A nanobody against a winged helix-turn-helix regulator

The target was a winged helix-turn-helix transcriptional regulator from a Clostridiaceae bacterium: MENTKDKYDIEIYADVLKVLGNKTRLSIVKILDRSESCVCYFTELFEMSQSAISQHMQRLKDIELIKEDPRKQWVFYTLDKDSIYYPFVKSIIDQVPDDIFDVDEIASFMEERCC

The starting binder was a nanobody of 122 residues: QVQLQESGGGLVQAGGSLRLSCAKSGRTLGFPVRGWFRQAPGKEREFVAAIRWKSGSTNYADSVKGRFTILRDKGMNTAYLQMNSLEPEDTAVYYCAAGVWYSSDEDDYFFWGQGTQVTVSS

Computed backbone of the complex, before any changes:
């Protein structure tokens, strides 16, 4: 990827928007901006299989919007705030209501189920 | 498992009032949205009302605005539908639903109660 031309490349920004143009993936990114999480939280929240959630996570990883952090038997995800696309993504998700999650509920779930 | 249990349905005269309750039990996650839908005989299920669990923001179908109020009690994990000025056209099975997205689309709701019958006589 050409680093000096990234803001120029309409195709890359269009790909970011295509990935975010899904209710599940947009919600995941909004949640990860506030709290790290694992696949098991999202499978329970969205009532989806682990494989379906993993496919969404892979699409977010492929365009470098999220990071993996392996811990013991679990993989935790965070929003990649060092990504060159983070300011663009942040501008979008700040307009998404943040009442779709509770940070304390996520933390409690992680302690009970993912840790 | 998540369970939603409706109660409060019954027979009522036109112009009367009912309050439906929907208690959620089961797993540790709360869902951010609760909704009410209804289905009259021979018709498709239709949206009635939704509430964002955290903020309390509400949305209503045009046919019930001003007559119905969706409410929540976070401590009891229970949503309510207060139905005033009932009309015979409100006769239906009323369903409680829970999901993630604040929506009038039934496909955006993941868990459904069994339904409770509301019958409005003229």
């Amino acid at each position: 990827m050409e680093n000096t031309k990234d803001k120029y490349d309409i195709e890359i920004y269009a790909d970011v928007l295509k990935v975010l143009g899904n209710k599940t993936r947009l919600s995941i990114v909004k949640i990860l901006d506030r709290s790290e999480s694992c696949v098991c939280y999202f499978t329970e929240l969205f009532e989806m299989s682990q494989s379906a959630i993993s496919q969404h996570m892979q699409r977010l990883k492929d365009i470098e919007l999220i990071k993996e952090d392996p811990r013991k038997q679990w993989v935790f995800y965070t929003l990649d705030k060092d990504s060159i696309y983070y300011p663009f993504v942040k501008s979008i998700i700040d307009q998404v209501p943040d009442d779709i999650f509770d940070v304390d509920e996520i933390a409690s779930f992680m302690e009970e189920r993912c840790c | 498992q998540v369970q939603l249990q409706e109660s409060g349905g019954g027979l009522v005269q036109a112009g009367g009032s009912l309050r439906l309750s929907c208690a959620k039990s089961g797993r540790t996650l709360g869902f951010p949205v609760r909704g009410w839908f209804r289905q009259a005989p021979g018709k498709e299920r239709e949206f009635v009302a939704a509430i964002r669990w955290k903020s309390g923001s509400t949305n209503y179908a045009d046919s019930v605005k001003g007559r119905f109020t969706i409410l929540r009690d976070k401590g009891m994990n229970t949503a309510y539908l207060q139905m005033n000025s009932l009309e015979p056209e409100d006769t239906a099975v009323y369903y409680c639903a829970a999901g993630v997205w604040y929506s009038s689309d039934e496909d955006d709701y993941f868990f459904w109660g069994q339904g409770t019958q509301v019958t409005v006589s003229s």

The site combined hydrophobic target residues (Tyr41, Leu45, Phe46, Ile100, Phe109) with acidic ones (Glu44, Glu47, Asp99, Glu105). The binder's CDR1 loop lay around target Glu44 and Leu45, CDR2 faced Asp99, and CDR3 covered Phe46, Glu47 and Lys23. Numbering runs sequentially along each chain and follows no antibody scheme. All structures and binding outcomes were computational estimates, and none was measured.

Each step modified the current lead, initially the starting binder. The first, D108G with F111P, was predicted to destabilize the complex greatly. Binder Asp108 had formed a salt bridge with target Lys23, and binder Phe111 had rested against Glu47. The swaps removed a charge and a ring and may have reshaped CDR3, but no reliable pose emerged.

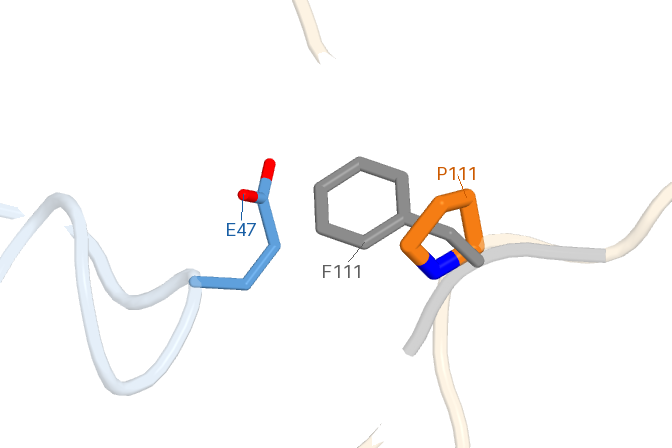
F111P beside target Glu47, with the variant laid onto the earlier pose, the old side chain gray, the new one orange and the target blue. Each close-up shows one of several predicted models, with close polar atoms joined by dashes; the discussion ignores those that don't recur across predictions.

Following R27H and F110M, predicted binding was impaired. Binder Arg27 had formed salt bridges with target Glu44 and Glu47, whereas histidine held no lasting contact. Binder Met110 still touched target Phe46 and Glu47, as phenylalanine had. Either swap could have been responsible.

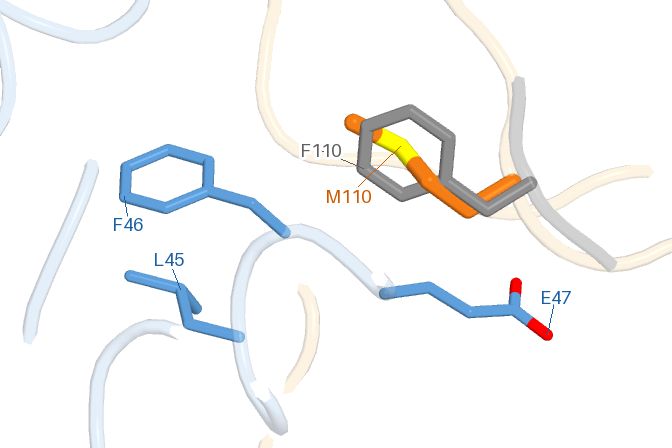
F110M beside target Leu45, Phe46 and Glu47.

Carrying R27A and L29I, the binder was about level with the current lead in modelled binding, and was not kept. Isoleucine preserved leucine's contacts with target Tyr41, Glu44, Leu45, Glu105 and Phe109. Alanine gave up the salt bridges, suggesting that they were dispensable here, unless isoleucine compensated.

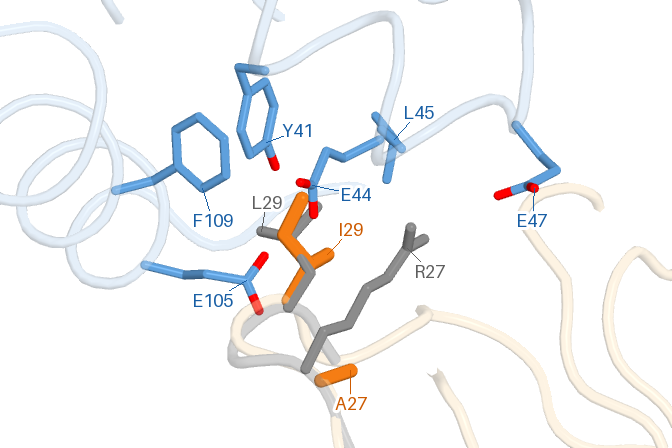
L29I and R27A among target Tyr41, Glu44, Leu45, Glu47, Glu105 and Phe109.

G30S with R52Y left computed stability about unchanged. Binder Ser30 added a hydrogen bond to target Glu105, while binder Tyr52 stayed against target Asp99 without arginine's salt bridge or its contact with Pro97. Gain and loss may have cancelled, or both may have been small.

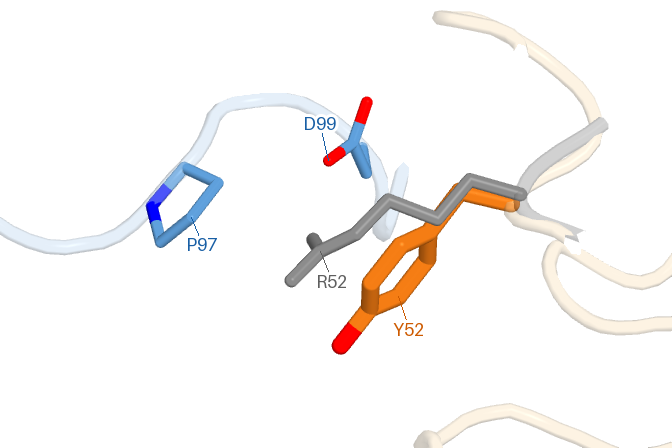
R52Y beside target Pro97 and Asp99.

After R27F and K54N, predicted binding fell sharply. The binder lost two positive side chains, one that had paired with target Glu44 and Glu47 and one that had lain against Asp99. Poorer charge matching was a possible cause, but the variant could not be placed reliably.

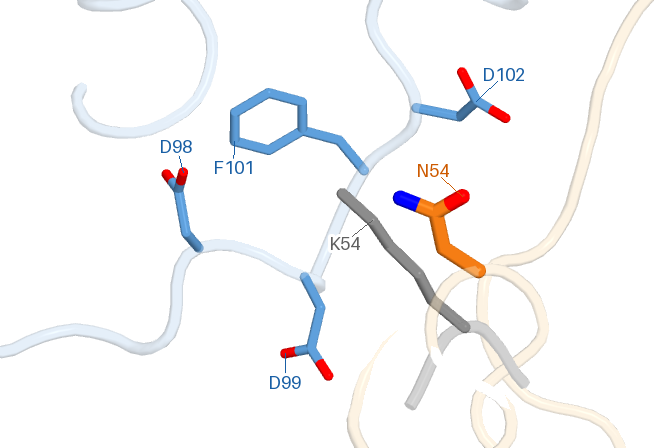
K54N near target Asp98, Asp99, Phe101 and Asp102.

With S55T and F111E, the binder was expected to bind far more weakly than the current lead. Binder Ser55 had hydrogen-bonded to target Asp99, and the new glutamate replaced a ring lying on target Glu47. Repulsion between the acids was plausible, though the new geometry remained uncertain.

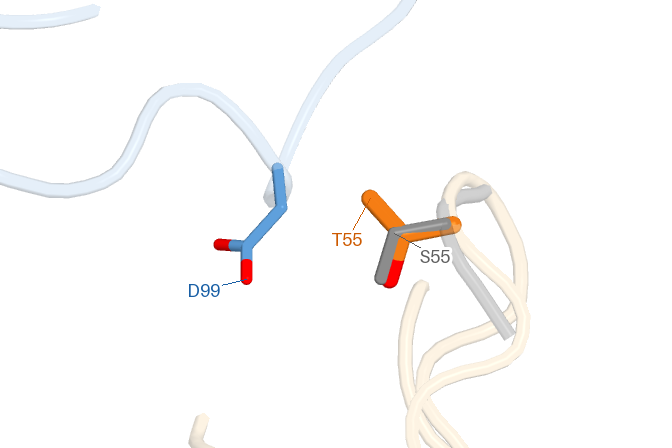
S55T beside target Asp99.

Pairing G30S with F31L made little difference to predicted stability. Serine again added a hydrogen bond to target Glu105. Binder Phe31 had only grazed target Glu44 and Leu45, and leucine still brushed Leu45, so little packing seemed to be at stake.

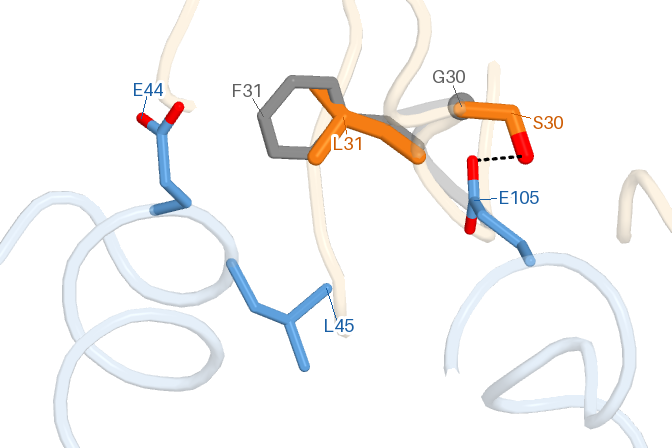
G30S and F31L near target Glu44, Leu45 and Glu105.

Following K54S and S55R, the complex showed weaker computed binding. Binder Arg55 gained a salt bridge with target Asp99, but binder Ser54 scarcely reached that residue, and binder Arg27 lost its packing against target Glu44. The new ion pair apparently did not cover the losses.

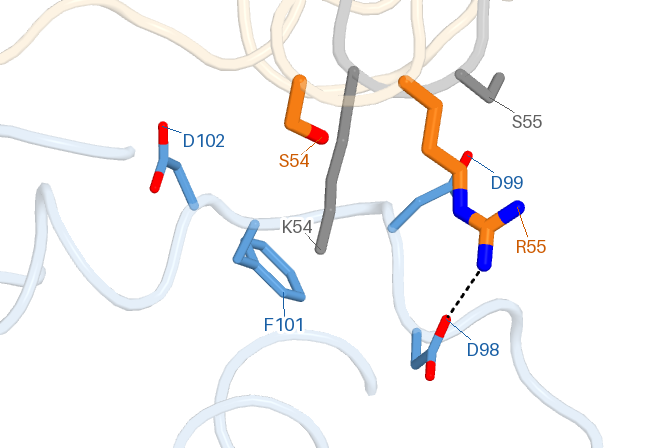
S55R and K54S near target Asp98, Asp99, Phe101 and Asp102.

Carrying R27I and F31T, the binder fell behind the current lead in predicted binding. Isoleucine traded the salt bridges for contact with target Phe109, threonine found no steady partner, and binder Phe111 came away from target Glu47. The effects thus reached beyond the edited loop.

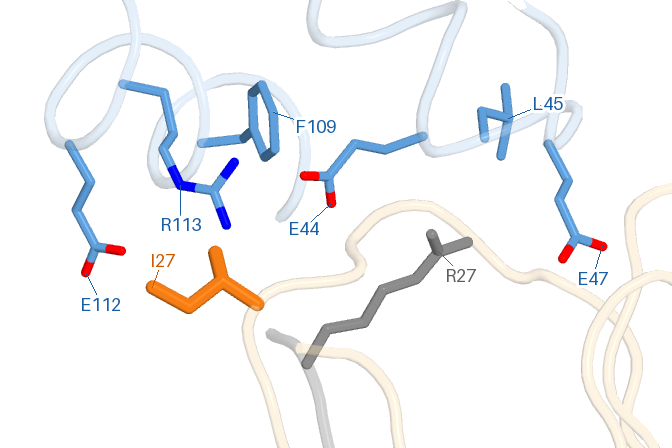
R27I near target Glu44, Glu47 and Phe109.

F31I with K54R left the modelled complex about as stable as before. Binder Ile31 made no lasting contact. Binder Arg54 reached beyond target Asp99 to hydrogen-bond with the backbone of Phe101 and form a salt bridge with Asp102. Why these additions brought no gain was unclear.

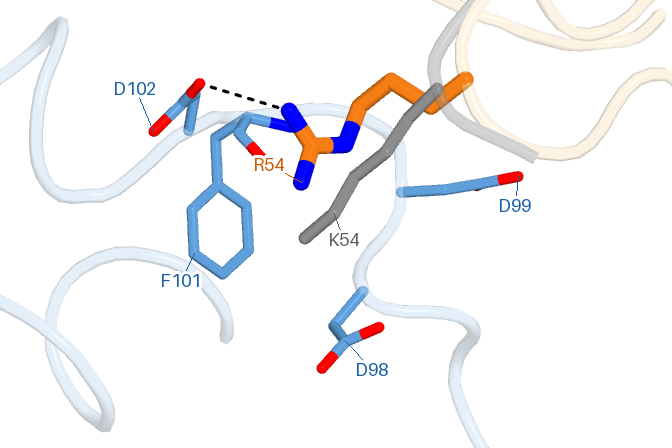
K54R beside target Asp99, Phe101 and Asp102.

After L29F and F110W, predicted binding was severely impaired. Both swaps enlarged side chains that were already in contact, binder Leu29 among target Tyr41, Leu45 and Phe109, and binder Phe110 against target Phe46 and Glu47. Crowding was possible, but there was no dependable pose to confirm it.

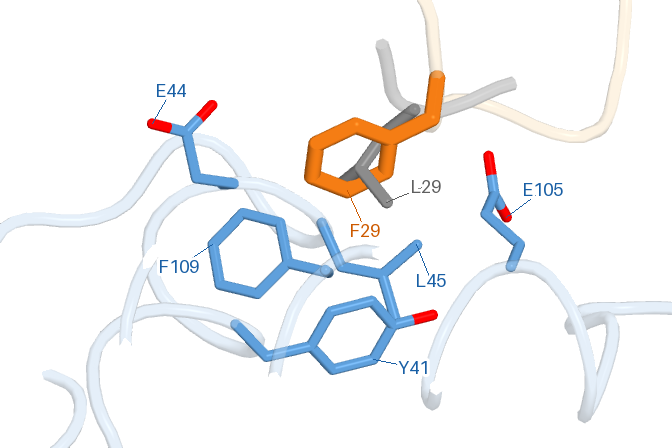
L29F among target Tyr41, Glu44, Leu45, Glu105 and Phe109.

With L29R and S55V, the binder was computed to bind less well than the current lead. Arginine brought a charge to leucine's largely hydrophobic niche, and valine lacked the hydroxyl that had bonded to target Asp99. Either could have hurt, and the binding mode was unresolved.

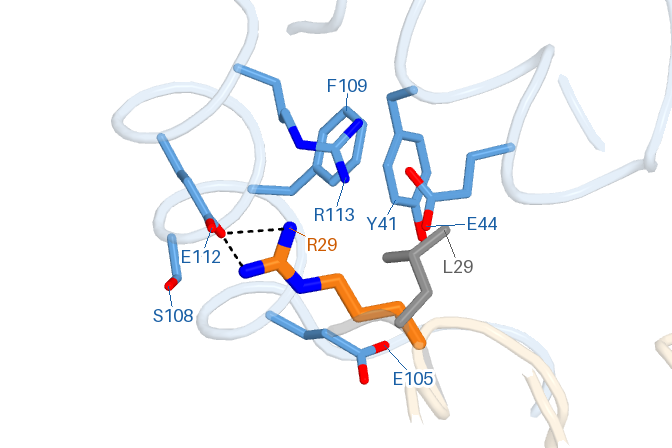
L29R near target Tyr41, Glu44, Glu105 and Phe109.

F110M with F111D strongly destabilized the predicted complex. Both rings over target Phe46 and Glu47 were gone, and no convincing pose remained. Like glutamate earlier, aspartate at binder position 111 may have repelled target Glu47. The starting binder remained the current lead.

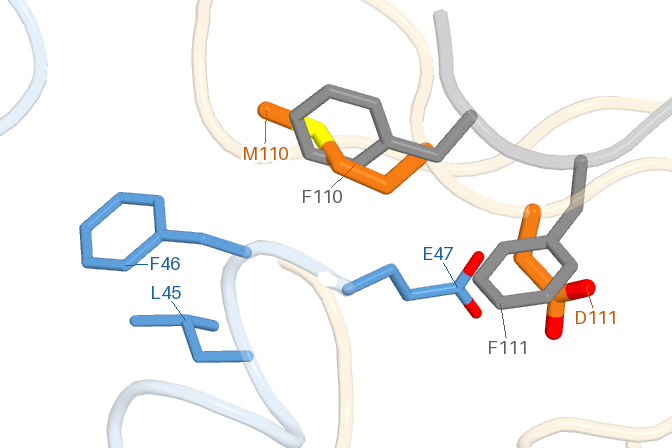
F110M and F111D near target Leu45, Phe46 and Glu47.

Following K54Y and F111W, predicted binding improved, and this variant became the current lead. Where lysine had leaned on target Asp99, binder Tyr54 spread across target Ile100, Phe101, Asp102 and Glu105 and hydrogen-bonded to the last. Binder Trp111 kept a ring on target Glu47. Elsewhere, target Leu45 gained contact with binder Pro32 and lost it with Val100, binder Arg27 lost its salt bridge to Glu44, and binder Phe110 left the interface. Broader aromatic packing probably outweighed these losses, although neither swap was tested alone.

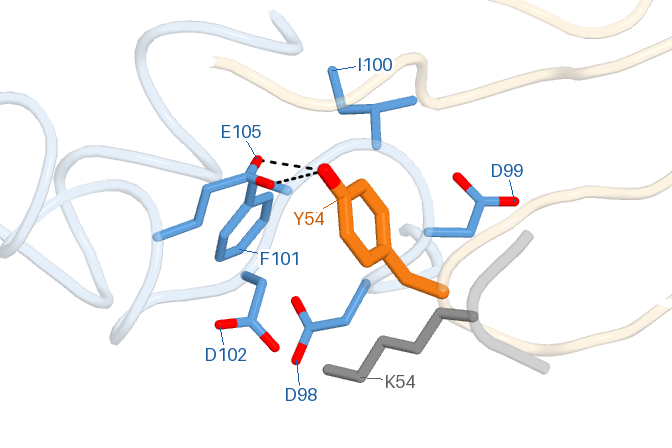
K54Y beside target Asp99, Ile100, Phe101, Asp102 and Glu105.

Carrying R27L and Y54R, the binder dropped far below the new lead in computed binding. Leucine could not reproduce the hydrogen bond from binder Arg27 to the backbone of target Glu44, and the tyrosine ring over target Ile100 and Phe101 was removed. With the pose uncertain, either loss might have dominated.

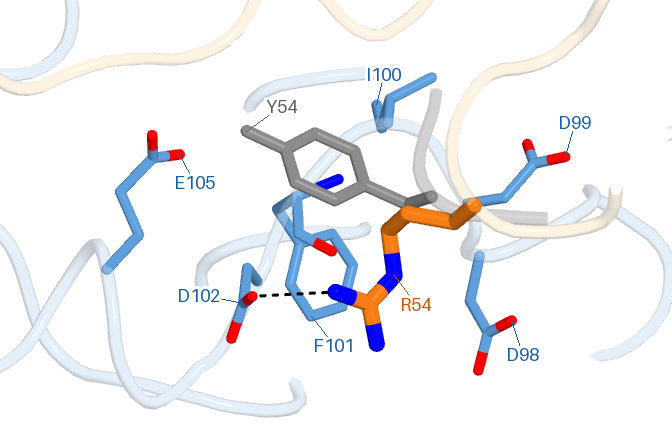
Y54R near target Asp99, Ile100, Phe101, Asp102 and Glu105.

G30P with F110N was predicted to stabilize the complex, and both swaps were carried forward. Proline, lacking an amide hydrogen, exchanged glycine's backbone hydrogen bond to target Glu105 for packing against it. The backbones of binder Thr28 and Leu29 gained hydrogen bonds to target Glu44, suggesting that proline held CDR1 in a favorable shape. Binder position 110 made no steady contact before or after, so the contacts did not reveal its role.

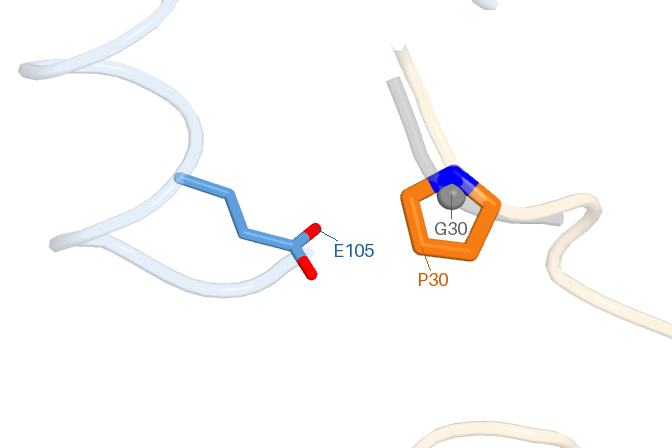
G30P beside target Glu105.

After R27L and P30V, modelled binding was much weaker. Binder Leu27 only skimmed target Glu44 and Arg113, whereas arginine had bonded to the Glu44 backbone and paired with Glu47. Valine restored the backbone hydrogen bond to target Glu105, but those from binder Thr28 and Leu29 disappeared. Added packing on target Leu45 and a salt bridge from binder Asp108 to target Lys23 apparently could not compensate.

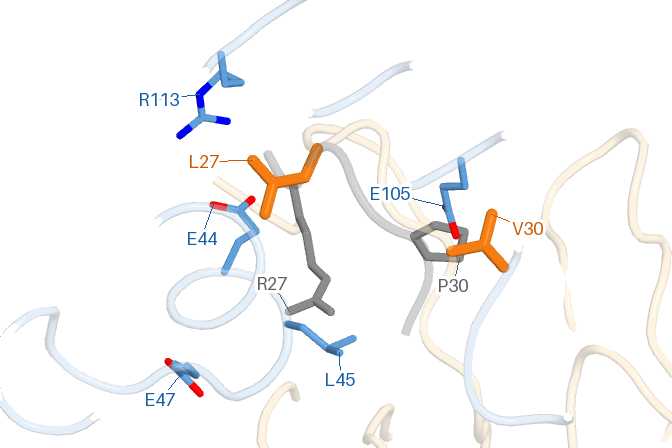
R27L and P30V near target Glu44, Glu47, Glu105 and Arg113.

With P30H and V100W, the binder was far behind the current lead in predicted binding. Histidine removed proline's constraint beside target Glu105, and tryptophan may have been too large where binder Val100 had nestled against target Phe46 and Ile100. No trustworthy pose was obtained.

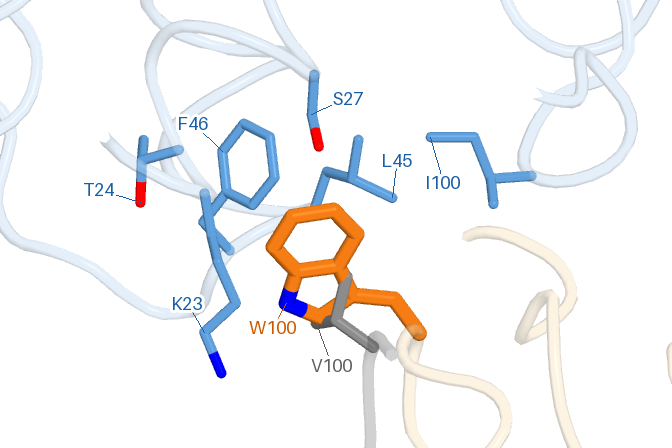
V100W near target Lys23, Leu45, Phe46 and Ile100.

The best design carried G30P, K54Y, F110N and F111W, and was predicted to bind far better than the start, with a confidently modelled interface: QVQLQESGGGLVQAGGSLRLSCAKSGRTLPFPVRGWFRQAPGKEREFVAAIRWYSGSTNYADSVKGRFTILRDKGMNTAYLQMNSLEPEDTAVYYCAAGVWYSSDEDDYNWWGQGTQVTVSS

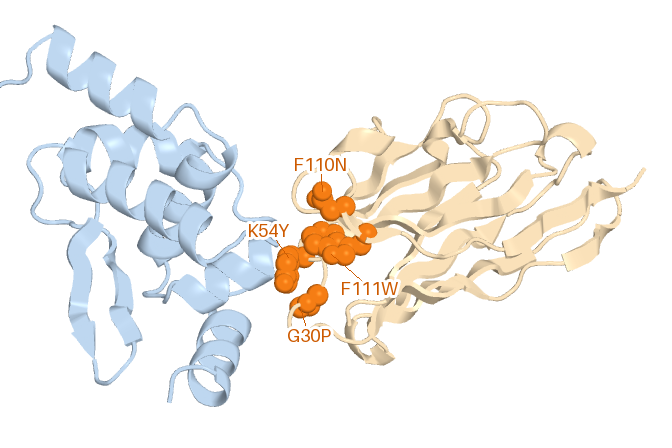
The final complex, with the target pale blue, the binder pale orange and side chains that differ from the start as orange spheres.

Against this target, the predictions favored compact hydrophobic packing bordered by partners for its acids. In the binder's CDR1, this meant leucine or isoleucine at 29 against target Tyr41, Leu45 and Phe109, proline at 30, and backbone hydrogen bonds to target Glu44, with binder Arg27 retained near Glu47. In CDR2, the best design kept Arg52 paired with target Asp99 and placed tyrosine at 54, offering both a ring and a hydroxyl. In CDR3, it used a small hydrophobe at 100 and an aromatic at 111. Binder Trp101, never varied, lay against target Lys23, Thr24 and Phe46 and hydrogen-bonded to Ser27.

The predictions disfavored acids or proline at binder position 111, phenylalanine or arginine at 29, tryptophan at 100, large hydrophobes at 27, and the tested replacements of Ser55. New salt bridges did not guarantee a gain. Because every step combined two swaps, each of these preferences remained an inference.